The target is thioredoxin from Archaea.

Target sequence: MRRRAAASSPPVSEPVKVTDSNFNKVIKSSPLVVIDCWAPWCAPCRMMAPIIDELAKEYAGKILFGKLNVDENPRTPIQFQIMSIPTLLVFKDGSLVDRIIGAMPKRLLEQRLAKHLRT

Starting binder sequence: EEEEEEEEEYGEEDVADHLRFIIRMLRKYLRLLKDLGDDELEYIIRRLIRRVEEAMAGGPNDRKLLKKLKKLLRKFIEKLLRKLEEEEEEDQ

Computed backbone of the complex, before any changes:
Amino acid sequence: MRRRAAASSPPVSEPVKVTDSNFNKVIKSSPLVVIDCWAPWCAPCRMMAPIIDELAKEYAGKILFGKLNVDENPRTPIQFQIMSIPTLLVFKDGSLVDRIIGAMPKRLLEQRLAKHLRT
Amino acid sequence: EEEEEEEEEYGEEDVADHLRFIIRMLRKYLRLLKDLGDDELEYIIRRLIRRVEEAMAGGPNDRKLLKKLKKLLRKFIEKLLRKLEEEEEEDQ
């Protein structure tokens, strides 16, 4: 018996890899999507990485988190006119509704995102 | 009409770090422009890269210079975005 075929997919609980080619598909795949624009050489981005991982687990099924490496994916930063990193782009129903610029503690990020969880 | 002062961005402290961000992104954009074959935009970005490199080499941390370079970067990004949108429309 195929046990995995009998169950619906569990909600995504870790950040998905986002690229220039899958970006539009990802932001339309869930009602609320947060894209972390980062790069390996960005120390504040590295501070944010564990916070994003924690939130992806805690908000599985409510917020889809994605990570876009701007070194590997230059077109998306152009499209959204990213001027600094880290920058979180918040999409609701496929439309940009917020930009969160700079690294911040987890609780402040949660407060900022809470506005978008209300329907 | 000169309002719209942006509040302080959380974590924005170091002019040198921002200049490093700008130069790294410009170098990535240059590679993209080489793939597109747009000689005019490639010429413009090379001049902008030179300006940023000169600011990094000659300069103490100067937030006014950083703001000016960010404005130039924004204008360049707007031109690049228009070019990419034109390429997509012509591919239909």
């Amino acid at each position: 018996m195929r046990r995995r075929a009998a169950a619906s997919s569990p909600p995504v609980s870790e950040p998905v890899k986002v690229t220039d080619s899958n970006f539009n598909k990802v932001i339309k795949s869930s009602p609320l999507v947060v894209i972390d624009c980062w790069a390996p050489w960005c120390a504040p981005c590295r501070m944010m990485a564990p916070i994003i991982d924690e939130l992806a687990k805690e908000y599985a099924g409510k917020i889809l988190f994605g990570k876009l490496n701007v070194d590997e994916n230059p077109r998306t930063p152009i499209q959204f006119q990213i001027m600094s990193i880290p920058t979180l782009l918040v999409f609701k129903d496929g439309s940009l509704v917020d930009r969160i610029i700079g690294a911040m503690p987890k609780r402040l990020l949660e407060q900022r995102l809470a506005k978008h969880l209300r329907t | 009409e000169e309002e719209e002062e942006e509040e302080e961005e959380y974590g924005e402290e170091d002019v040198a770090d921002h200049l490093r961000f700008i130069i790294r992104m410009l170098r990535k954009y240059l590679r993209l422009l080489k793939d597109l074959g747009d000689d005019e935009l490639e010429y413009i970005i090379r001049r902008l890269i030179r300006r940023v490199e000169e600011a990094m080499a000659g300069g103490p941390n100067d937030r006014k210079l950083l703001k000016k370079l960010k404005k130039l970067l924004r204008k360049f990004i707007e031109k690049l975005l228009r070019k990419l949108e034109e390429e997509e429309e012509e591919d239909q």

All structures here are computed rather than measured, as is every verdict on whether a change strengthens, weakens or maintains binding.

Trial 1 makes the replacement Glu78Ala in the binder's fourth helix, and it is predicted to be harmless. Glu78 only grazes the target's Gln81, and alanine makes no lasting contact, so this side chain appears to contribute little. With nothing gained, the starting design remains the incumbent, the best design so far.

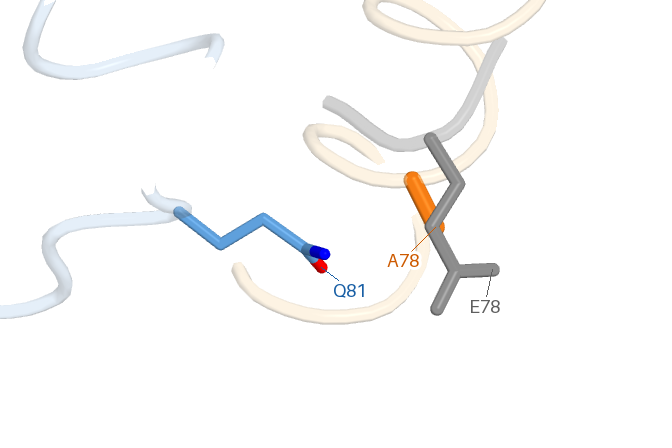
Glu78Ala beside the target's Gln81, with the old side chain gray, the new one orange and target residues blue. Dashes in these pictures mark polar contacts in a single prediction; the discussion ignores those that don't recur across predictions.

Trial 2 tries Arg24Asn in the second helix. The design ranks level with the incumbent, which stays. Arginine rests against the target's Trp41, and the shorter, neutral asparagine does too, suggesting that this contact needs neither a long side chain nor a positive charge.

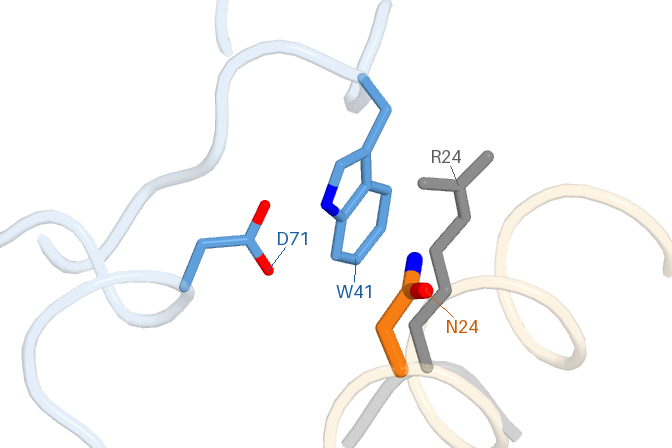
Arg24Asn with the target's Trp41 and Asp71.

With Phe21Asp, trial 3 yields a design that is far less likely to bind, by the model. Phe21, on the second helix, nestles among the target's loop residues Trp41, Met83, Ser84 and Ile85. With aspartate, the binder cannot be placed reliably. A small charged group is probably a poor substitute for an aromatic ring on this largely hydrophobic patch.

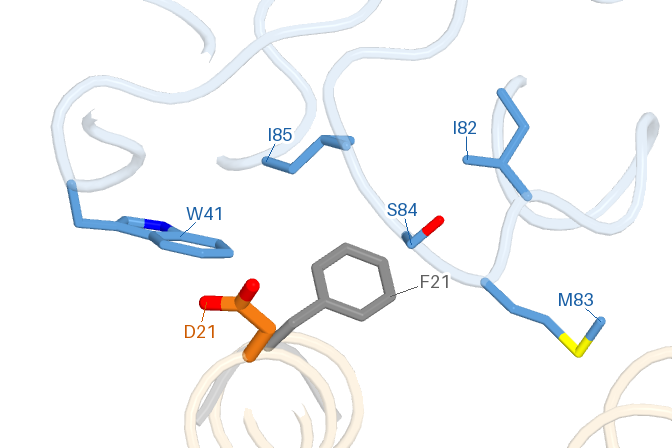
Phe21Asp with the target's Trp41 and Ile82 through Ile85.

Trial 4 tests Phe21Leu, which also ranks far lower. Leucine keeps the position hydrophobic, yet the ring's contacts again give way to an uncertain complex. Greasiness alone seems insufficient: the patch between the target's Trp41 and Ile85 probably needs phenylalanine's size and flat face.

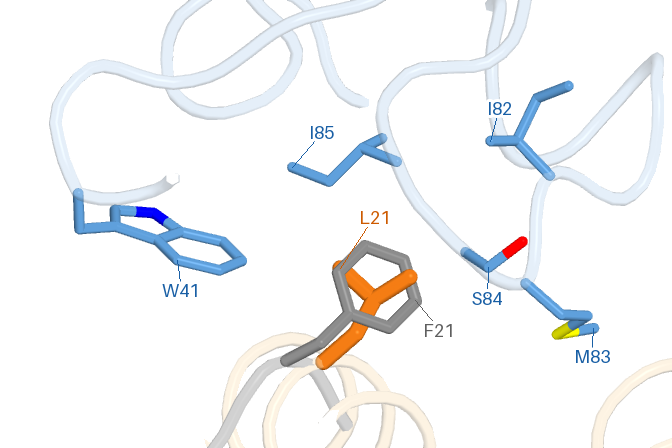
Phe21Leu with the target's Trp41 and Ile82 through Ile85.

Arg24Lys, in trial 5, is predicted to be neutral. Lysine preserves the positive charge and the contact with the target's Trp41. Elsewhere, the binder's Leu81 slips off the target's Ile78 at no evident cost. The incumbent keeps its arginine.

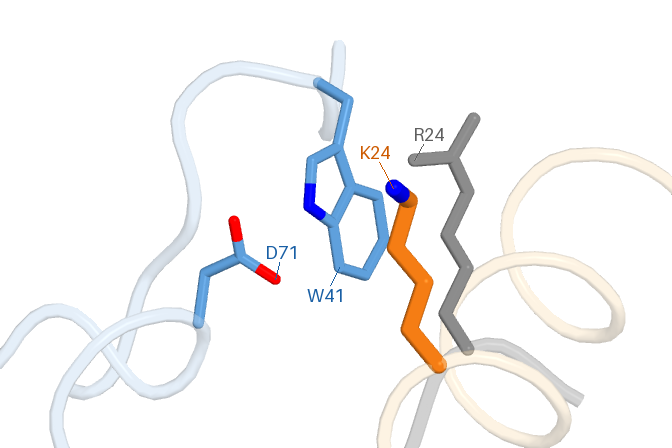
Arg24Lys with the target's Trp41 and Asp71.

Trial 6 brings Met25Thr to the second helix, and the model finds the design less likely to bind. Methionine reaches the target's Val70 and Pro77, whereas threonine leaves the binding arrangement in doubt. Its short, branched side chain may be unable to span that nonpolar surface.

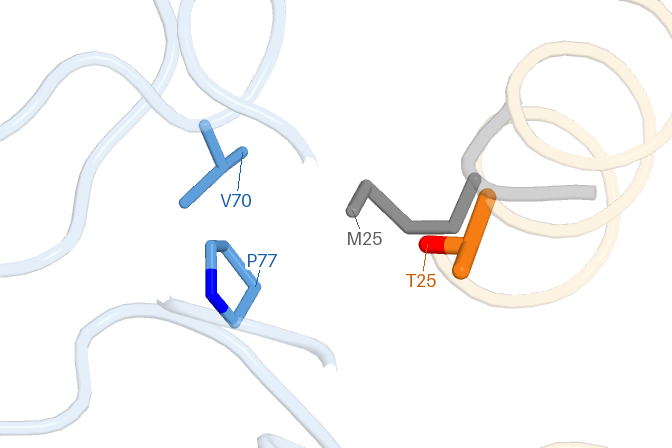
Met25Thr with the target's Val70 and Pro77.

In trial 7, Glu13Val ranks higher and becomes the incumbent. Position 13 lies in a binder loop, and neither residue there has a persistent contact with the target. The gains appear elsewhere: the binder's Glu7 now lies against the target's Arg99 and forms a salt bridge with it, while the binder's Met25 also reaches Pro74. Valine may alter the loop's preferred shape and so reposition the acidic N-terminal segment, but that explanation is an inference.

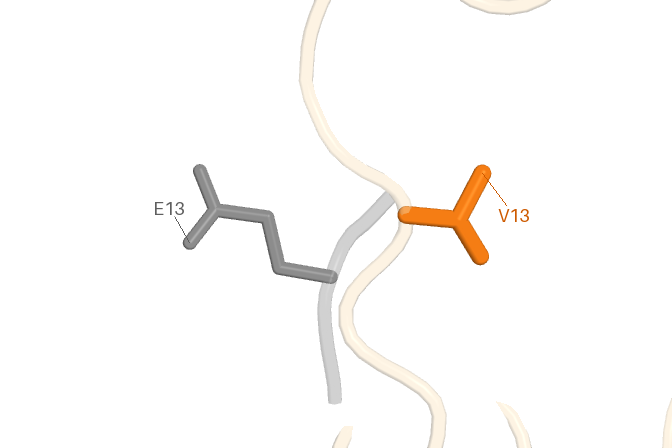
Glu13Val, with no target residue near enough to be drawn.

Trial 8 introduces Glu7Gly into the first helix of this Val13 design, and the replacement is predicted to be harmful. Glutamate lies along the target's Arg99 and Ile101 and pairs with the arginine's charge. Glycine only brushes them, and the binder's Met25 loses the target's Pro74. The missing salt bridge is a plausible cause, perhaps compounded by glycine's tendency to loosen helices.

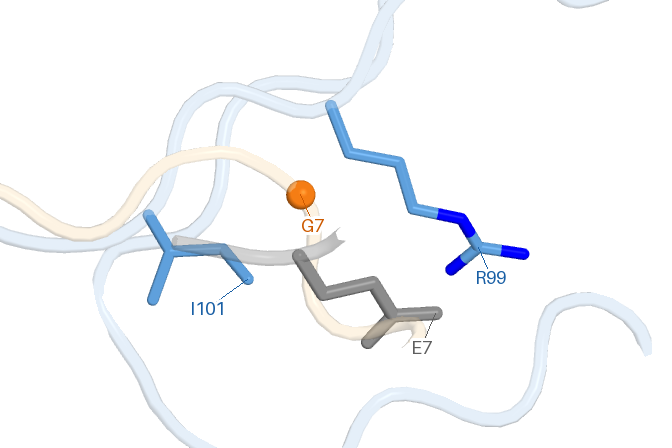
Glu7Gly with the target's Arg99 and Ile101.

The replacement in trial 9, Glu9Asp, ranks below the incumbent. Glu9, in the binder's loop, leans on Ile101 in a target strand, which aspartate scarcely reaches. The binder's Glu7 also loses Arg99, and its Tyr10 loses a backbone hydrogen bond to Ile101. Since the charge is unchanged, glutamate's extra length probably helps seat the whole segment.

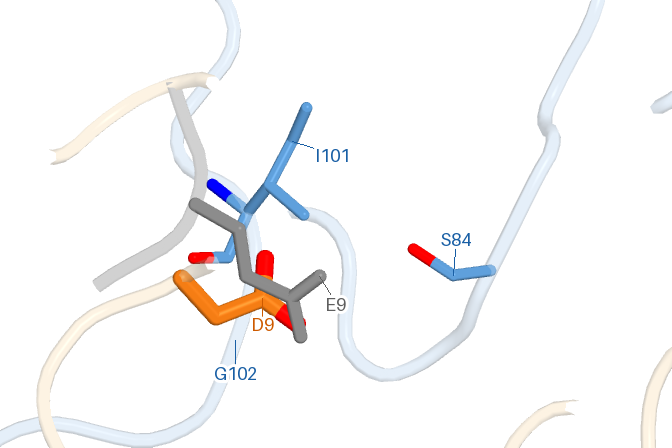
Glu9Asp with the target's Ser84, Ile101 and Gly102.

Glu9Ile follows in trial 10 and is likewise predicted to be harmful. Isoleucine might seem a natural partner for the target's Ile101, but it makes no stable contact, and the binder's Glu7 and Tyr10 suffer the same losses as with aspartate. Both results suggest a need for glutamate's longer, flexible reach.

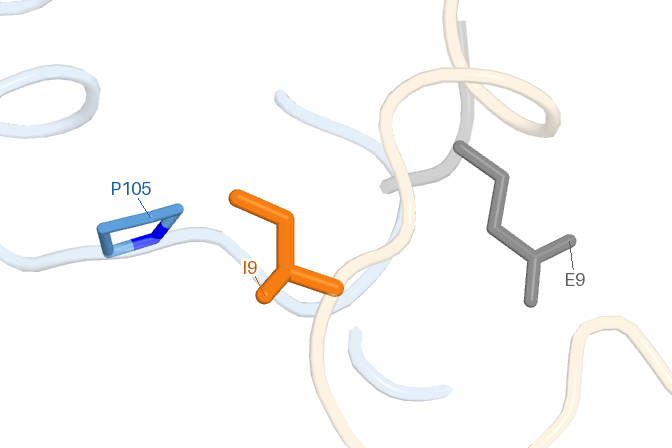
Glu9Ile with the target's Pro105, the old binder overlaid on the new pose.

Trial 11 makes Tyr29Lys in the second helix, leaving the design much less likely to bind, by the model. Tyrosine covers Ile78 on a target helix, and with lysine no dependable complex emerges. A slender, charged side chain probably cannot shield that hydrophobic residue as a broad ring does.

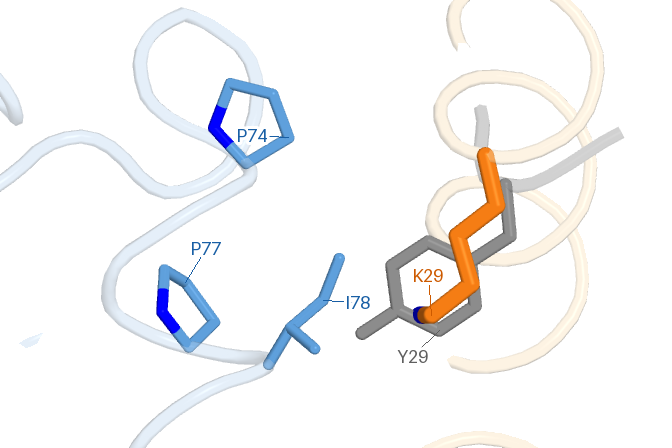
Tyr29Lys with the target's Pro74, Pro77 and Ile78.

Tyr10Met ranks lower in trial 12. In the incumbent, this loop tyrosine sits against the target's Met104, Pro105 and Leu108, and its backbone hydrogen-bonds to that of Ile101. Methionine holds none of these contacts, while the binder's Glu7 and Glu9 let go of Arg99 and Ile101, respectively. Methionine has the same backbone groups, so the ring probably positions the chain for that hydrogen bond.

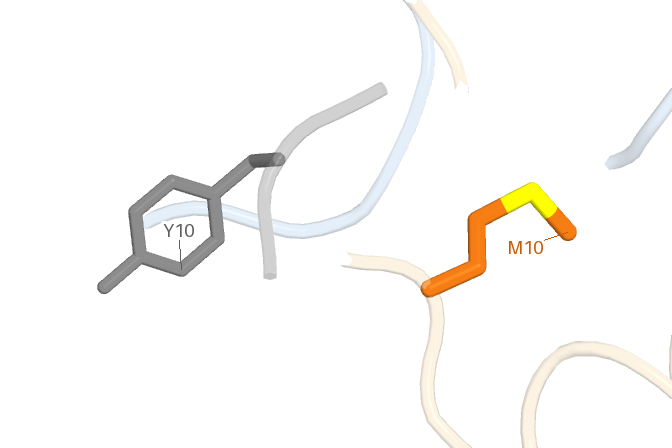
Tyr10Met, with the old binder overlaid on the new pose and no target residue near enough to be drawn.

Trial 13 tests Glu7Phe, and predicted binding suffers. Phenylalanine cannot form the salt bridge to the target's Arg99 and finds no lasting contact of its own. The binder's Glu9 and Tyr10 also lose their hold on the target's Ile101, and Tyr10 leaves Pro105. These neighboring binder residues appear to engage the target as a unit.

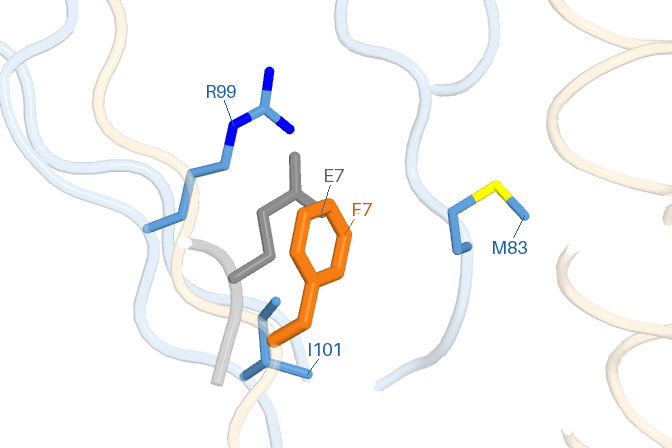
Glu7Phe with the target's Met83, Arg99 and Ile101.

For Met25Leu, in trial 14, the prediction is severe harm. Methionine now spans the target's Val70, Pro74 and Pro77, but with leucine the model settles on no trustworthy arrangement. Leucine is similar in size and hydrophobicity, which points to shape. Both it and threonine are branched, and this site may need methionine's flexible, unbranched chain.

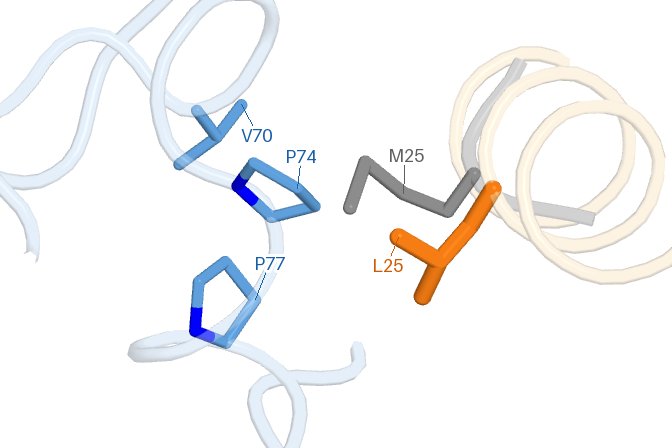
Met25Leu with the target's Val70, Pro74 and Pro77.

Trial 15 tries Glu7Leu, and the design is less likely to bind, by the model. Leucine gives up the target's Arg99 and Ile101, and the binder's Glu9 and Tyr10 lose the same contacts as with phenylalanine. Tiny, aromatic and aliphatic replacements all fall short, supporting the idea that the negative charge matters here.

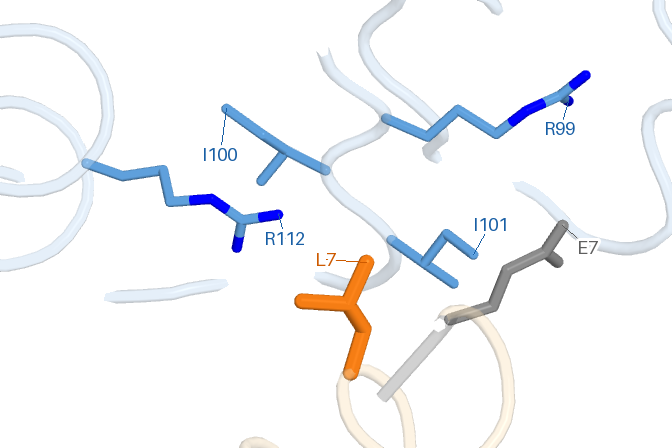
Glu7Leu with the target's Arg99, Ile100, Ile101 and Arg112, the old binder overlaid on the new pose.

Arg24Tyr, the replacement in trial 16, ranks far lower. Tyrosine keeps arginine's contact with the target's Trp41 and even adds Asp71, but the binder's Met25 loses Val70 and the Glu7 salt bridge to Arg99 breaks. Asparagine and lysine are tolerated here in the starting design, so the rigid, bulky ring may be shifting the binder. A local gain in contact can accompany a worse overall fit.

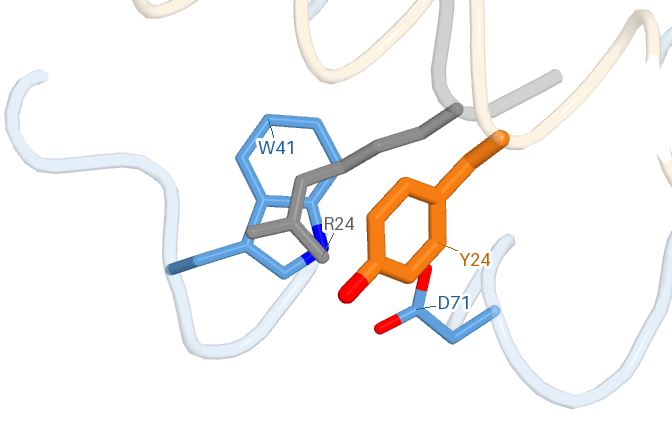
Arg24Tyr with the target's Trp41 and Asp71.

Trial 17 places Leu73Phe in the fourth helix. The design is far more likely to bind, by the model, and becomes the incumbent. Both side chains meet the target's Met83, but an aromatic ring offers a broader face and can interact favorably with methionine's sulfur. Elsewhere, the binder's Arg24 gains a salt bridge to the target's Asp71 and its Tyr29 reaches Pro74, while its His18 leaves Ser84. The benefit may therefore combine a better local fit with a reseating of the second helix.

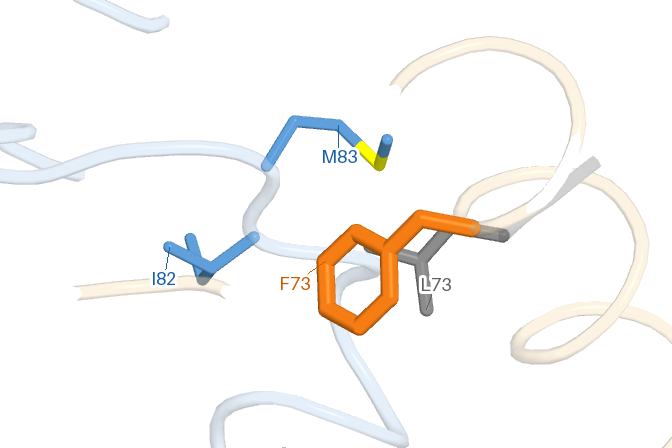
Leu73Phe with the target's Ile82 and Met83.

The best design overall carries Glu13Val and Leu73Phe. It ranks far higher than the starting design, and its interface is predicted with confidence.

Final binder sequence: EEEEEEEEEYGEVDVADHLRFIIRMLRKYLRLLKDLGDDELEYIIRRLIRRVEEAMAGGPNDRKLLKKLKKLFRKFIEKLLRKLEEEEEEDQ

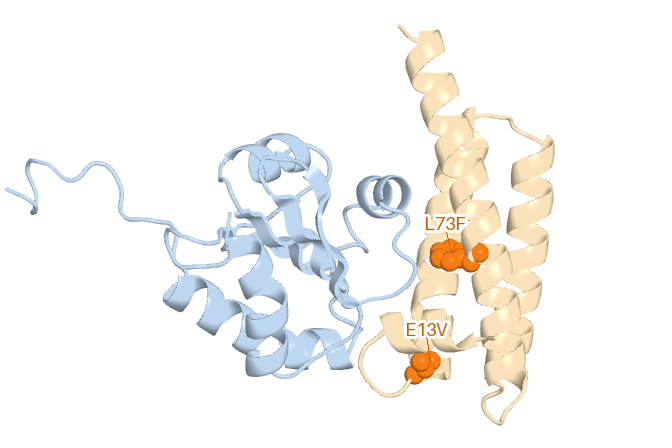
The whole final complex, with the target pale blue, the binder pale orange and the side chains that differ from the start as orange spheres.

For this target, the predictions favor well-shaped hydrophobic side chains at the center of the interface. The binder's second helix needs Phe21 against the target's Trp41 and Ile82 through Ile85, unbranched Met25 across Val70, Pro74 and Pro77, and the ring of Tyr29 over Pro74 and Ile78. On the fourth helix, phenylalanine is preferred at 73, against the target's Met83. The binder's Leu80, Leu81 and Leu84 also cover the target's Ile78, although no trial replaces them.

Near the binder's N terminus, the predictions favor Tyr10 against the target's Ala103 through Pro105 and Leu108, with its backbone bonded to Ile101, and the full length of Glu9 beside that isoleucine. Valine at 13 appears to help indirectly. Glutamate is the best residue tried at 7, though its salt bridge to the target's Arg99 is not among the final design's main contacts. Binder position 78 tolerates alanine, and 24 accepts asparagine or lysine in the starting design, although arginine there pairs with the target's Asp71 in the final one.

The predictions argue against charged replacements at binder positions 21 and 29, leucine as a stand-in for Phe21 or Met25, threonine at 25, tyrosine at 24, and changes that loosen the segment from Glu7 to Tyr10.